Client: The target is a DUF5615 domain-containing protein from a Chloroflexota bacterium, possibly just one domain of it. What is the site like?

Consultant: It combines strands bearing hydrophobic side chains and arginines with charged loops and a bit of helix. All structures and binding effects here come from computation, not from experiment.

Client: The target sequence is: MKFLVDENIAGSVTRLLQSQGHDVKVVQQAGLTGADDDTLIQMALEEGRIIVTHDKDFGAILHYPLKQHGGVILLRLHRPTPQNAVKALERVLATVSKDRIMGRVVVVEDARIRVSGERG

The starting 74-residue minibinder is: MSEEYEYMLDSFVNAIEDYRRKNGGSLSDEELLRNAFEFYVEEEEFLGFDVSELKEMDEASLAIFIALARKRLQ

Computed backbone of the complex, before any changes:
């Protein structure tokens, strides 16, 4: 899979994704620091990347036209330590198929994973 | 207490913490907690989740929900 990792996400998350063979772009390392959310969402959609972030404002992707490519994994943890972020991302990748992530917001909480537009 | 209610309560607790980081205020302030509830509903709706149960809470149910959330934060 292809990812765009927000600059506030722990480096151990990036290393996890790379170790699993994913194509990872990190906002800070790609020279995109200071780009607004709309610019980052558009680029992720164009490149077919899933955004990994703590920032709820990336939920705006739900309102973009032609959102068939990309998606958002939103980490909403009580204690967003690097280790907890890695564990949260591991849970998503183990339990949510790529097809369920595409064009959606996957919210990872301590006790549950929620996908926007799904009941229950 | 149902499992779904517990999940909603946990999510609301997170929203209270986020609201206080942005706006300040004391957990003893009932108006702050009610504003945090409105913030929570708005964020859930923005993320595309069904908020009908939250919007349909009567005053007594809302007061209990807020009290339980406050207790978890103390």
């Amino acid at each position: 899979m292809k990812f765009l990792v927000d600059e506030n996400i722990a480096g151990s998350v990036t290393r996890l994704l790379q170790s699993q063979g994913h194509d990872v772009k990190v906002v800070q390392q790609a020279g995109l620091t200071g780009a607004d959310d709309d610019t980052l969402i558009q680029m992720a959609l164009e490149e077919g990347r899933i955004i990994v972030t703590h920032d709820k404002d990336f939920g705006a992707i739900l309102h973009y036209p032609l959102k068939q490519h990309g998606g958002v994994i939103l980490l909403r943890l009580h204690r967003p330590t690097p280790q907890n972020a890695v564990k949260a991302l591991e849970r998503v990748l183990a339990t949510v198929s790529k097809d369920r992530i595409m064009g959606r917001v996957v919210v990872v909480e301590d006790a549950r994973i929620r996908v926007s537009g799904e009941r229950g | 207490m149902s499992e779904e209610y517990e999940y909603m309560l946990d999510s609301f607790v997170n929203a209270i913490e986020d609201y206080r980081r942005k706006n300040g205020g004391s957990l003893s302030d009932e108006e702050l907690l009610r504003n945090a509830f409105e913030f929570y509903v708005e964020e859930e709706e923005f993320l595309g989740f069904d908020v009908s149960e939250l919007k349909e809470m009567d005053e007594a149910s809302l007061a209990i929900f807020i009290a339980l959330a406050r207790k978890r934060l103390q």

Each step alters the baseline, meaning the best design so far. Does N14L leave binding intact?

Consultant: Yes, and it is predicted to improve it. In the binder's first helix, N14 hydrogen-bonds to target H78, whereas leucine rests against both H78 and R76. Covering their side chains may be worth more than the hydrogen bond. R76 also switches its salt bridge from binder E44 to D18. L14 is carried forward.

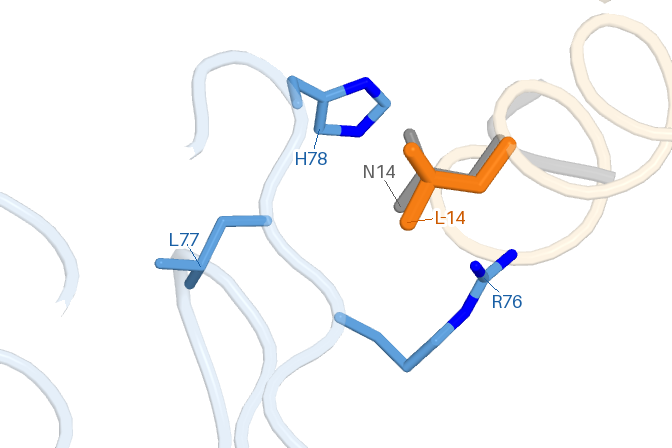
N14L beside target R76, L77 and H78, with the old side chain gray, the new one orange and target residues blue. Dashes in these pictures mark polar contacts in a single prediction; a bond that most other predictions lack is treated as absent in the text.

Client: Does the variant with L14Y and A15S bind less well than the baseline?

Consultant: No, it is predicted to bind better. Tyrosine adds target L77 to leucine's partners, while S15, like alanine, only grazes R76. Binder D10 and E17 gain hydrogen bonds to H78, though D18 loses its salt bridges. The broad ring plausibly suits this loop, but the substitutions share the credit. Both stay.

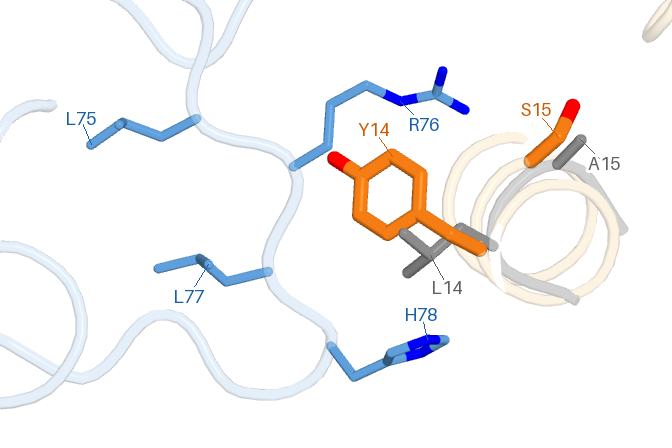
L14Y and A15S near target L75, R76, L77 and H78.

Client: Is binding diminished with E17K, E43T and F46E?

Consultant: No, the prediction has it enhanced. K17 keeps the hydrogen bond to target H78. In the second helix, T43 still touches target K56 but gives up the salt bridge. E46 now supplies one and contacts L62, replacing phenylalanine's contacts with D57, G59 and A60. Binder K22 also pairs with target D57, and S15 hydrogen-bonds to R76. The charges may be better matched overall, and all three substitutions are kept.

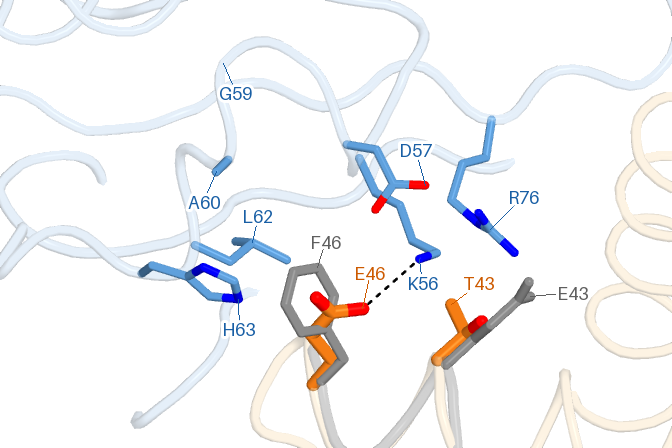
F46E and E43T near target K56, D57, L62 and R76.

Client: Do K17E and K22L hurt binding?

Consultant: Yes, badly, in the model. E17 scarcely reaches target H78, L22 loses the salt bridge to D57, and the second helix lets go of K56. An earlier baseline had E17, which casts suspicion on K22L without isolating it.

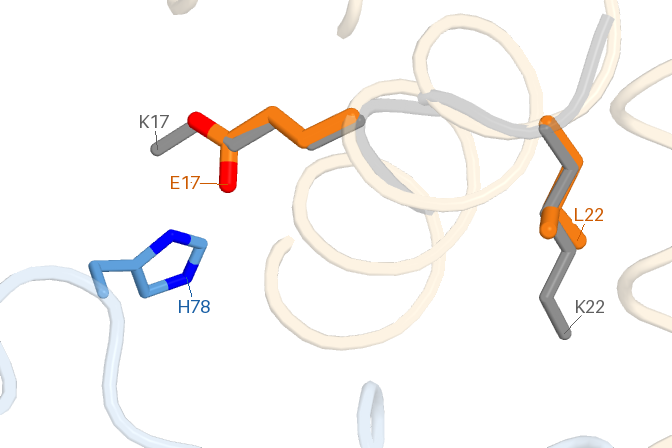
K22L and K17E with target H78, the old binder laid onto the new pose.

Client: Is the variant with E4M and E44A a stronger binder, a weaker one, or unchanged?

Consultant: Much weaker, as predicted, with no reliable placement on the target. Binder E4 has no lasting contact, but E44, in the second helix, forms a salt bridge with target R114. Alanine cannot, making it the likelier cause.

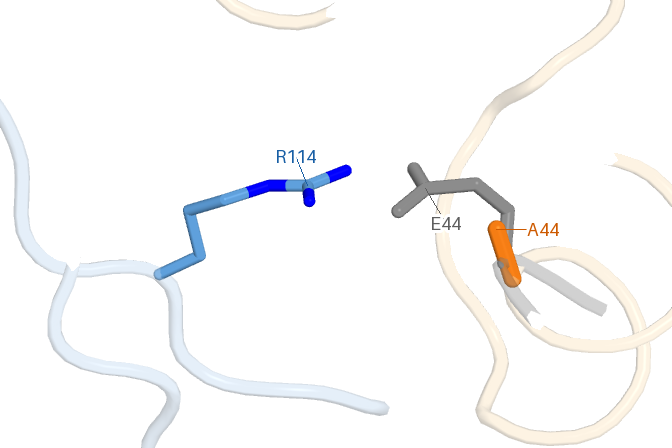
E44A with target R114, the variant laid onto the earlier pose.

Client: With F49Y, is binding tightened or loosened?

Consultant: Greatly loosened, by the look of the prediction. From a binder loop, F49 lies against target V107, R114, V115 and S116. Tyrosine hydrogen-bonds to the R114 backbone, but loses V115, and the binder shifts. The patch seems to accommodate a plain ring better than one with a hydroxyl.

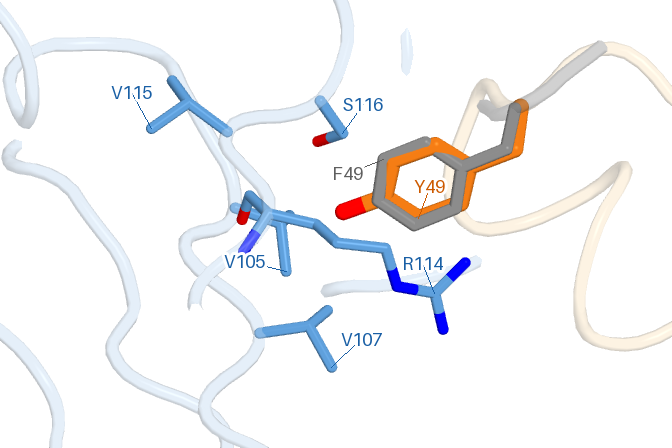
F49Y among target V105, V107, R114, V115 and S116.

Client: Do Y7F and D10T leave binding intact?

Consultant: No, they severely impair predicted binding. In the first helix, Y7 touches target A111 and R112, while phenylalanine keeps only R112. T10 loses aspartate's hydrogen bonding to H78. Either loss could matter, and removing an acid from near target D110 does not compensate.

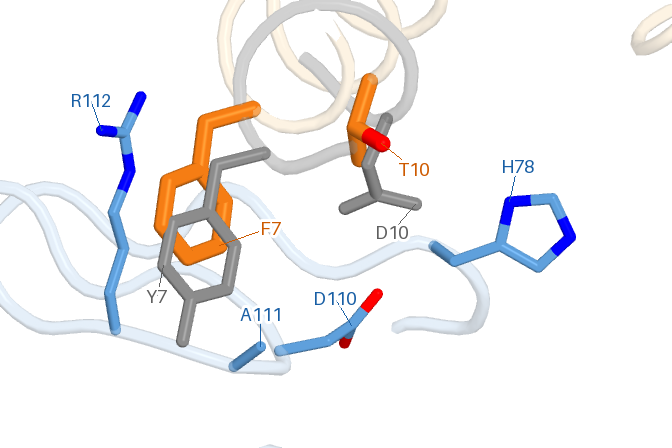
Y7F and D10T near target H78, D110, A111 and R112.

Client: Does the E44D variant bind less well?

Consultant: Yes, it is expected to bind far less well, and its position becomes uncertain. Aspartate keeps the charge but is one carbon shorter, so the bridge to target R114 probably needs glutamate's reach.

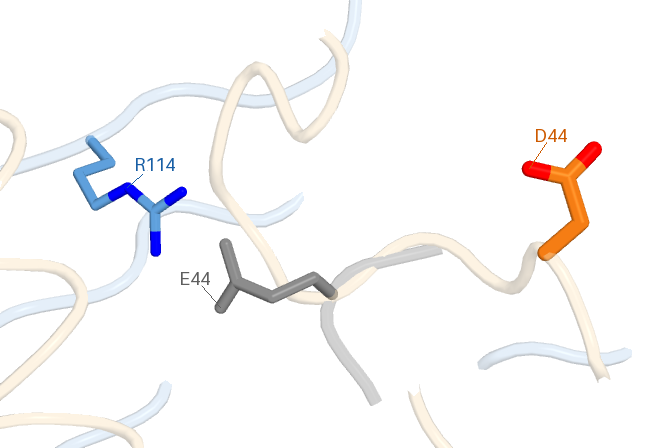
E44D with target R114, the variant laid onto the earlier pose.

Client: Is binding diminished with S11N, Y14N and E44Q?

Consultant: Yes, sharply in the prediction, which leaves no trustworthy arrangement to inspect. The substitutions replace the serine bonded to target E109 and R112, the ring over R76, L77 and H78, and the charge facing R114. Their effects cannot be separated.

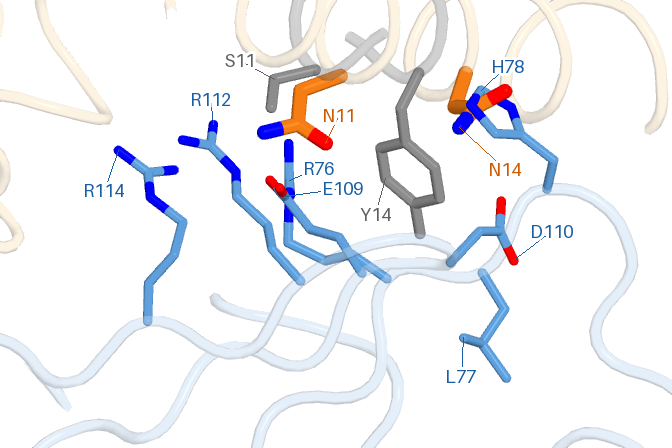
Y14N and S11N near target R76, H78, E109 and R112, the variant laid onto the earlier pose.

Client: Do Y7D, S11T and S15G hurt binding?

Consultant: Yes, they are predicted to hurt it. D7 keeps target R112 but loses A111, and G15 gives up the hydrogen bond to R76. T11 preserves serine's hydrogen bonds, so the other two look more suspect.

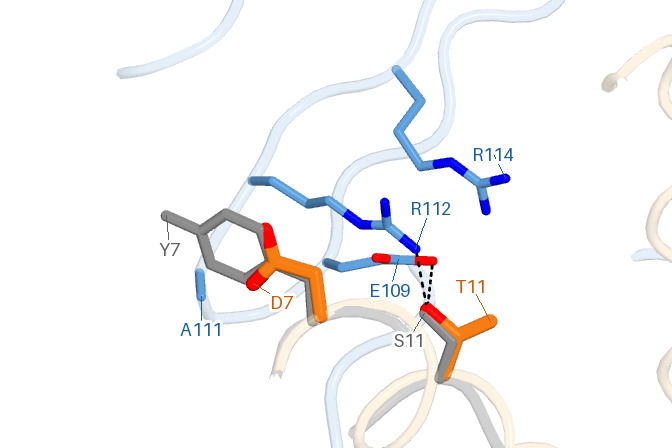
S11T and Y7D near target E109, A111, R112 and R114.

Client: How does T43E sort: stronger, weaker or no change?

Consultant: Weaker, by computation. Glutamate still touches target K56 and adds a salt bridge to R76, as does binder E44, so the contacts don't explain the drop. Crowding acids beside binder E44 and E46 may carry a cost. T43 stays.

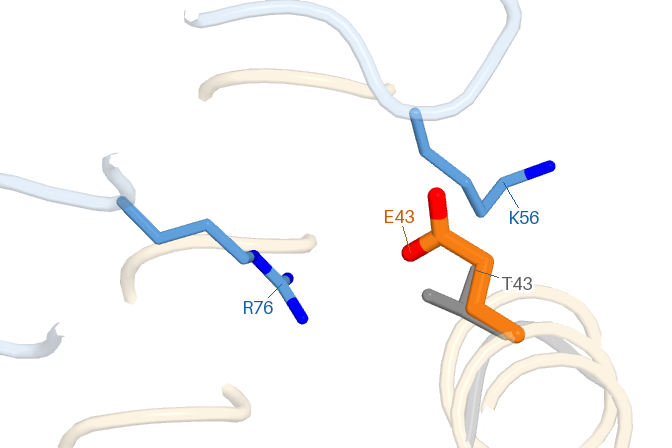
T43E with target K56 and R76.

Client: With F39Y and F65L, is binding tightened or loosened?

Consultant: Tightened, according to the model. Y39, in the second helix, leans on target K56 as phenylalanine does, and position 65, in the fourth helix, has no steady target contact either way. The contacts offer no clear reason. Both substitutions enter the baseline.

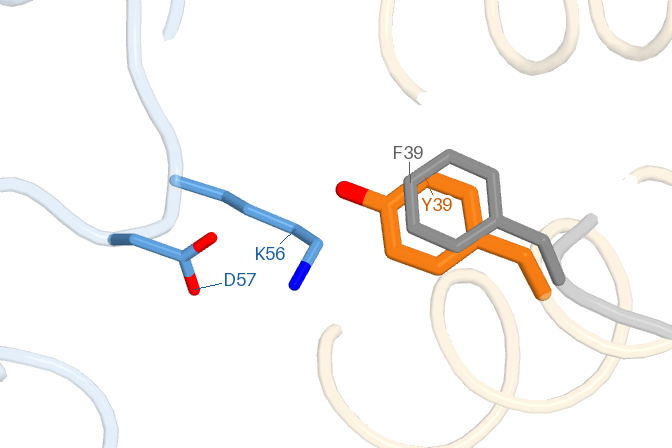
F39Y beside target K56 and D57.

Client: Do S11T and Y39L leave binding intact?

Consultant: No, predicted binding is heavily impaired, with no dependable pose. T11 keeps its hydrogen bonds in an earlier variant, so losing the ring against target K56 may matter more, though that variant is also predicted to be weaker.

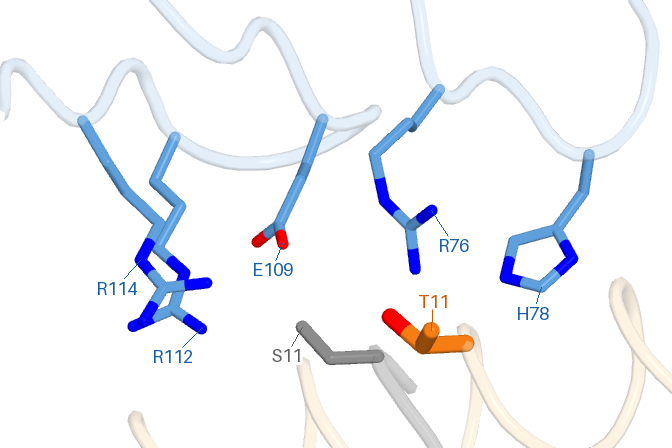
S11T near target E109, R112 and R114, the variant laid onto the earlier pose.

Client: Does the variant with Y7P and R20L bind less well?

Consultant: Yes, far less well in the prediction. P7 loses target A111 and only brushes R112, and proline may also distort the helix. Neither residue at binder position 20 makes lasting target contact.

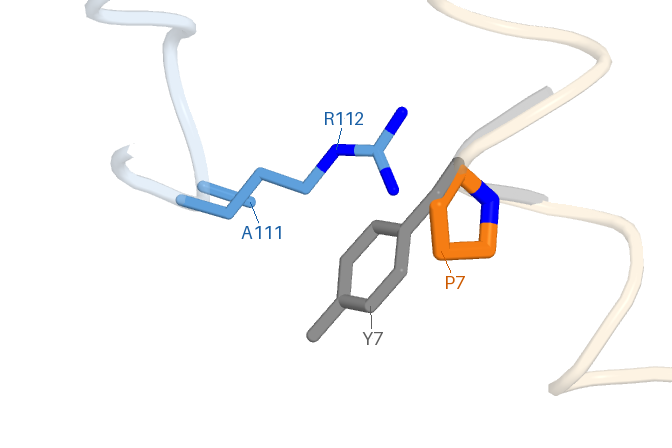
Y7P with target A111 and R112.

Client: Is binding diminished with Y7S, L47Y and F49Q?

Consultant: Yes, modelled binding is greatly diminished. S7 loses target A111. At the end of the second helix, L47 sits against target L74 and V107, its backbone hydrogen-bonded to S116. Tyrosine loses that bond but gains one to D55. Q49 retains only R114. The new polar contact apparently cannot offset the losses.

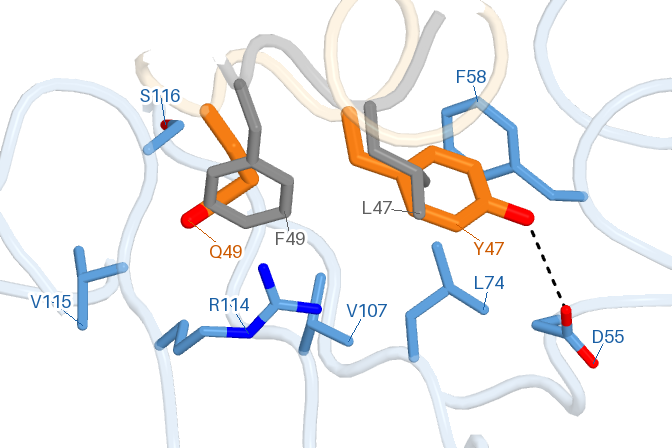
L47Y and F49Q near target D55, L74, V107, R114 and S116.

Client: Does E44D hurt binding on the current baseline?

Consultant: Yes, the predicted damage is again large, and the binder has no convincing placement. This supports the idea that length matters for pairing with target R114.

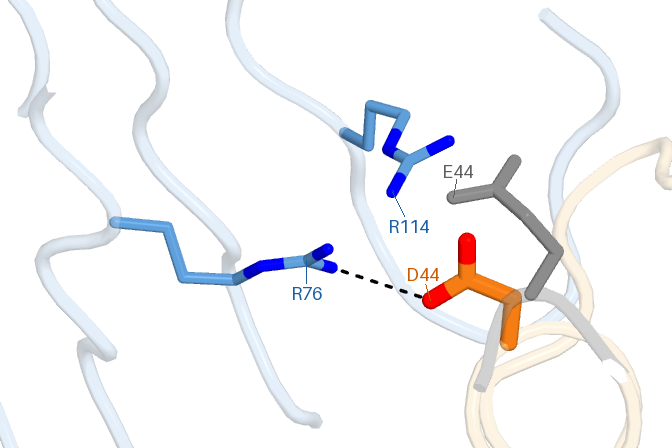
E44D with target R76 and R114.

Client: Where do Y7A, L47V and F49V fall: stronger, weaker or no change?

Consultant: Much weaker, the model says. A7 touches only target R112, V47 only V107, and V49 only R114. These smaller side chains leave contacts unmade, suggesting that being hydrophobic is not enough without the size.

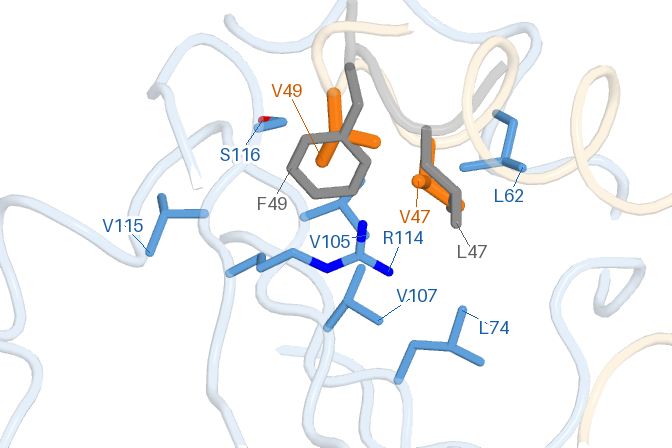
L47V and F49V near target L74, V107, R114, V115 and S116.

Client: Which design is best overall?

Consultant: The baseline carrying N14Y, A15S, E17K, F39Y, E43T, F46E and F65L. It has a confidently modelled interface and is predicted to bind far better than the start.

Its sequence is: MSEEYEYMLDSFVYSIKDYRRKNGGSLSDEELLRNAFEYYVETEEELGFDVSELKEMDEASLAILIALARKRLQ

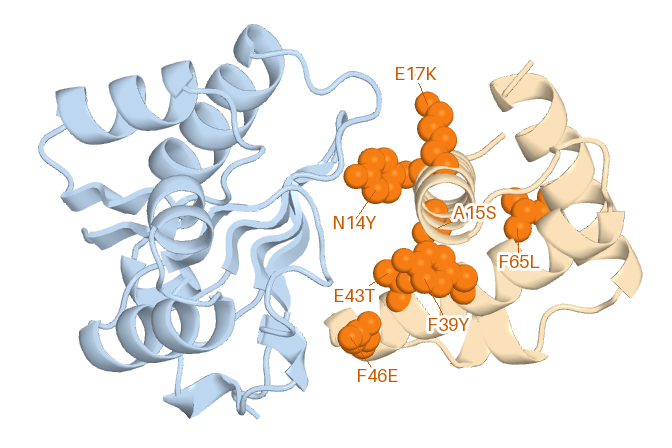
The final complex, with the target pale blue, the binder pale orange and side chains that differ from the start as orange spheres.

Client: What does this target want from a binder?

Consultant: Along the target's strands, the predictions favor glutamate at binder position 44 to reach R114, phenylalanine at 49 across V107 and R114 to S116, and leucine at 47 against L74 and V107. In the first helix, they favor Y7 against target A111 and R112, S11 bonding to E109 and R112, and Y14 covering R76 to H78, supported by polar D10, S15 and K17. Around target K56, they favor a ring at binder position 39, threonine at 43 and glutamate at 46, with binder K22 facing target D55 and D57.

The clearest things to avoid, each tested alone, are shortening E44, adding a hydroxyl to F49 and putting glutamate back at 43. Shrinking Y7 or L47 also looks unfavorable, though that evidence comes from combined substitutions. An extra hydrogen bond or salt bridge does not by itself ensure better predicted binding.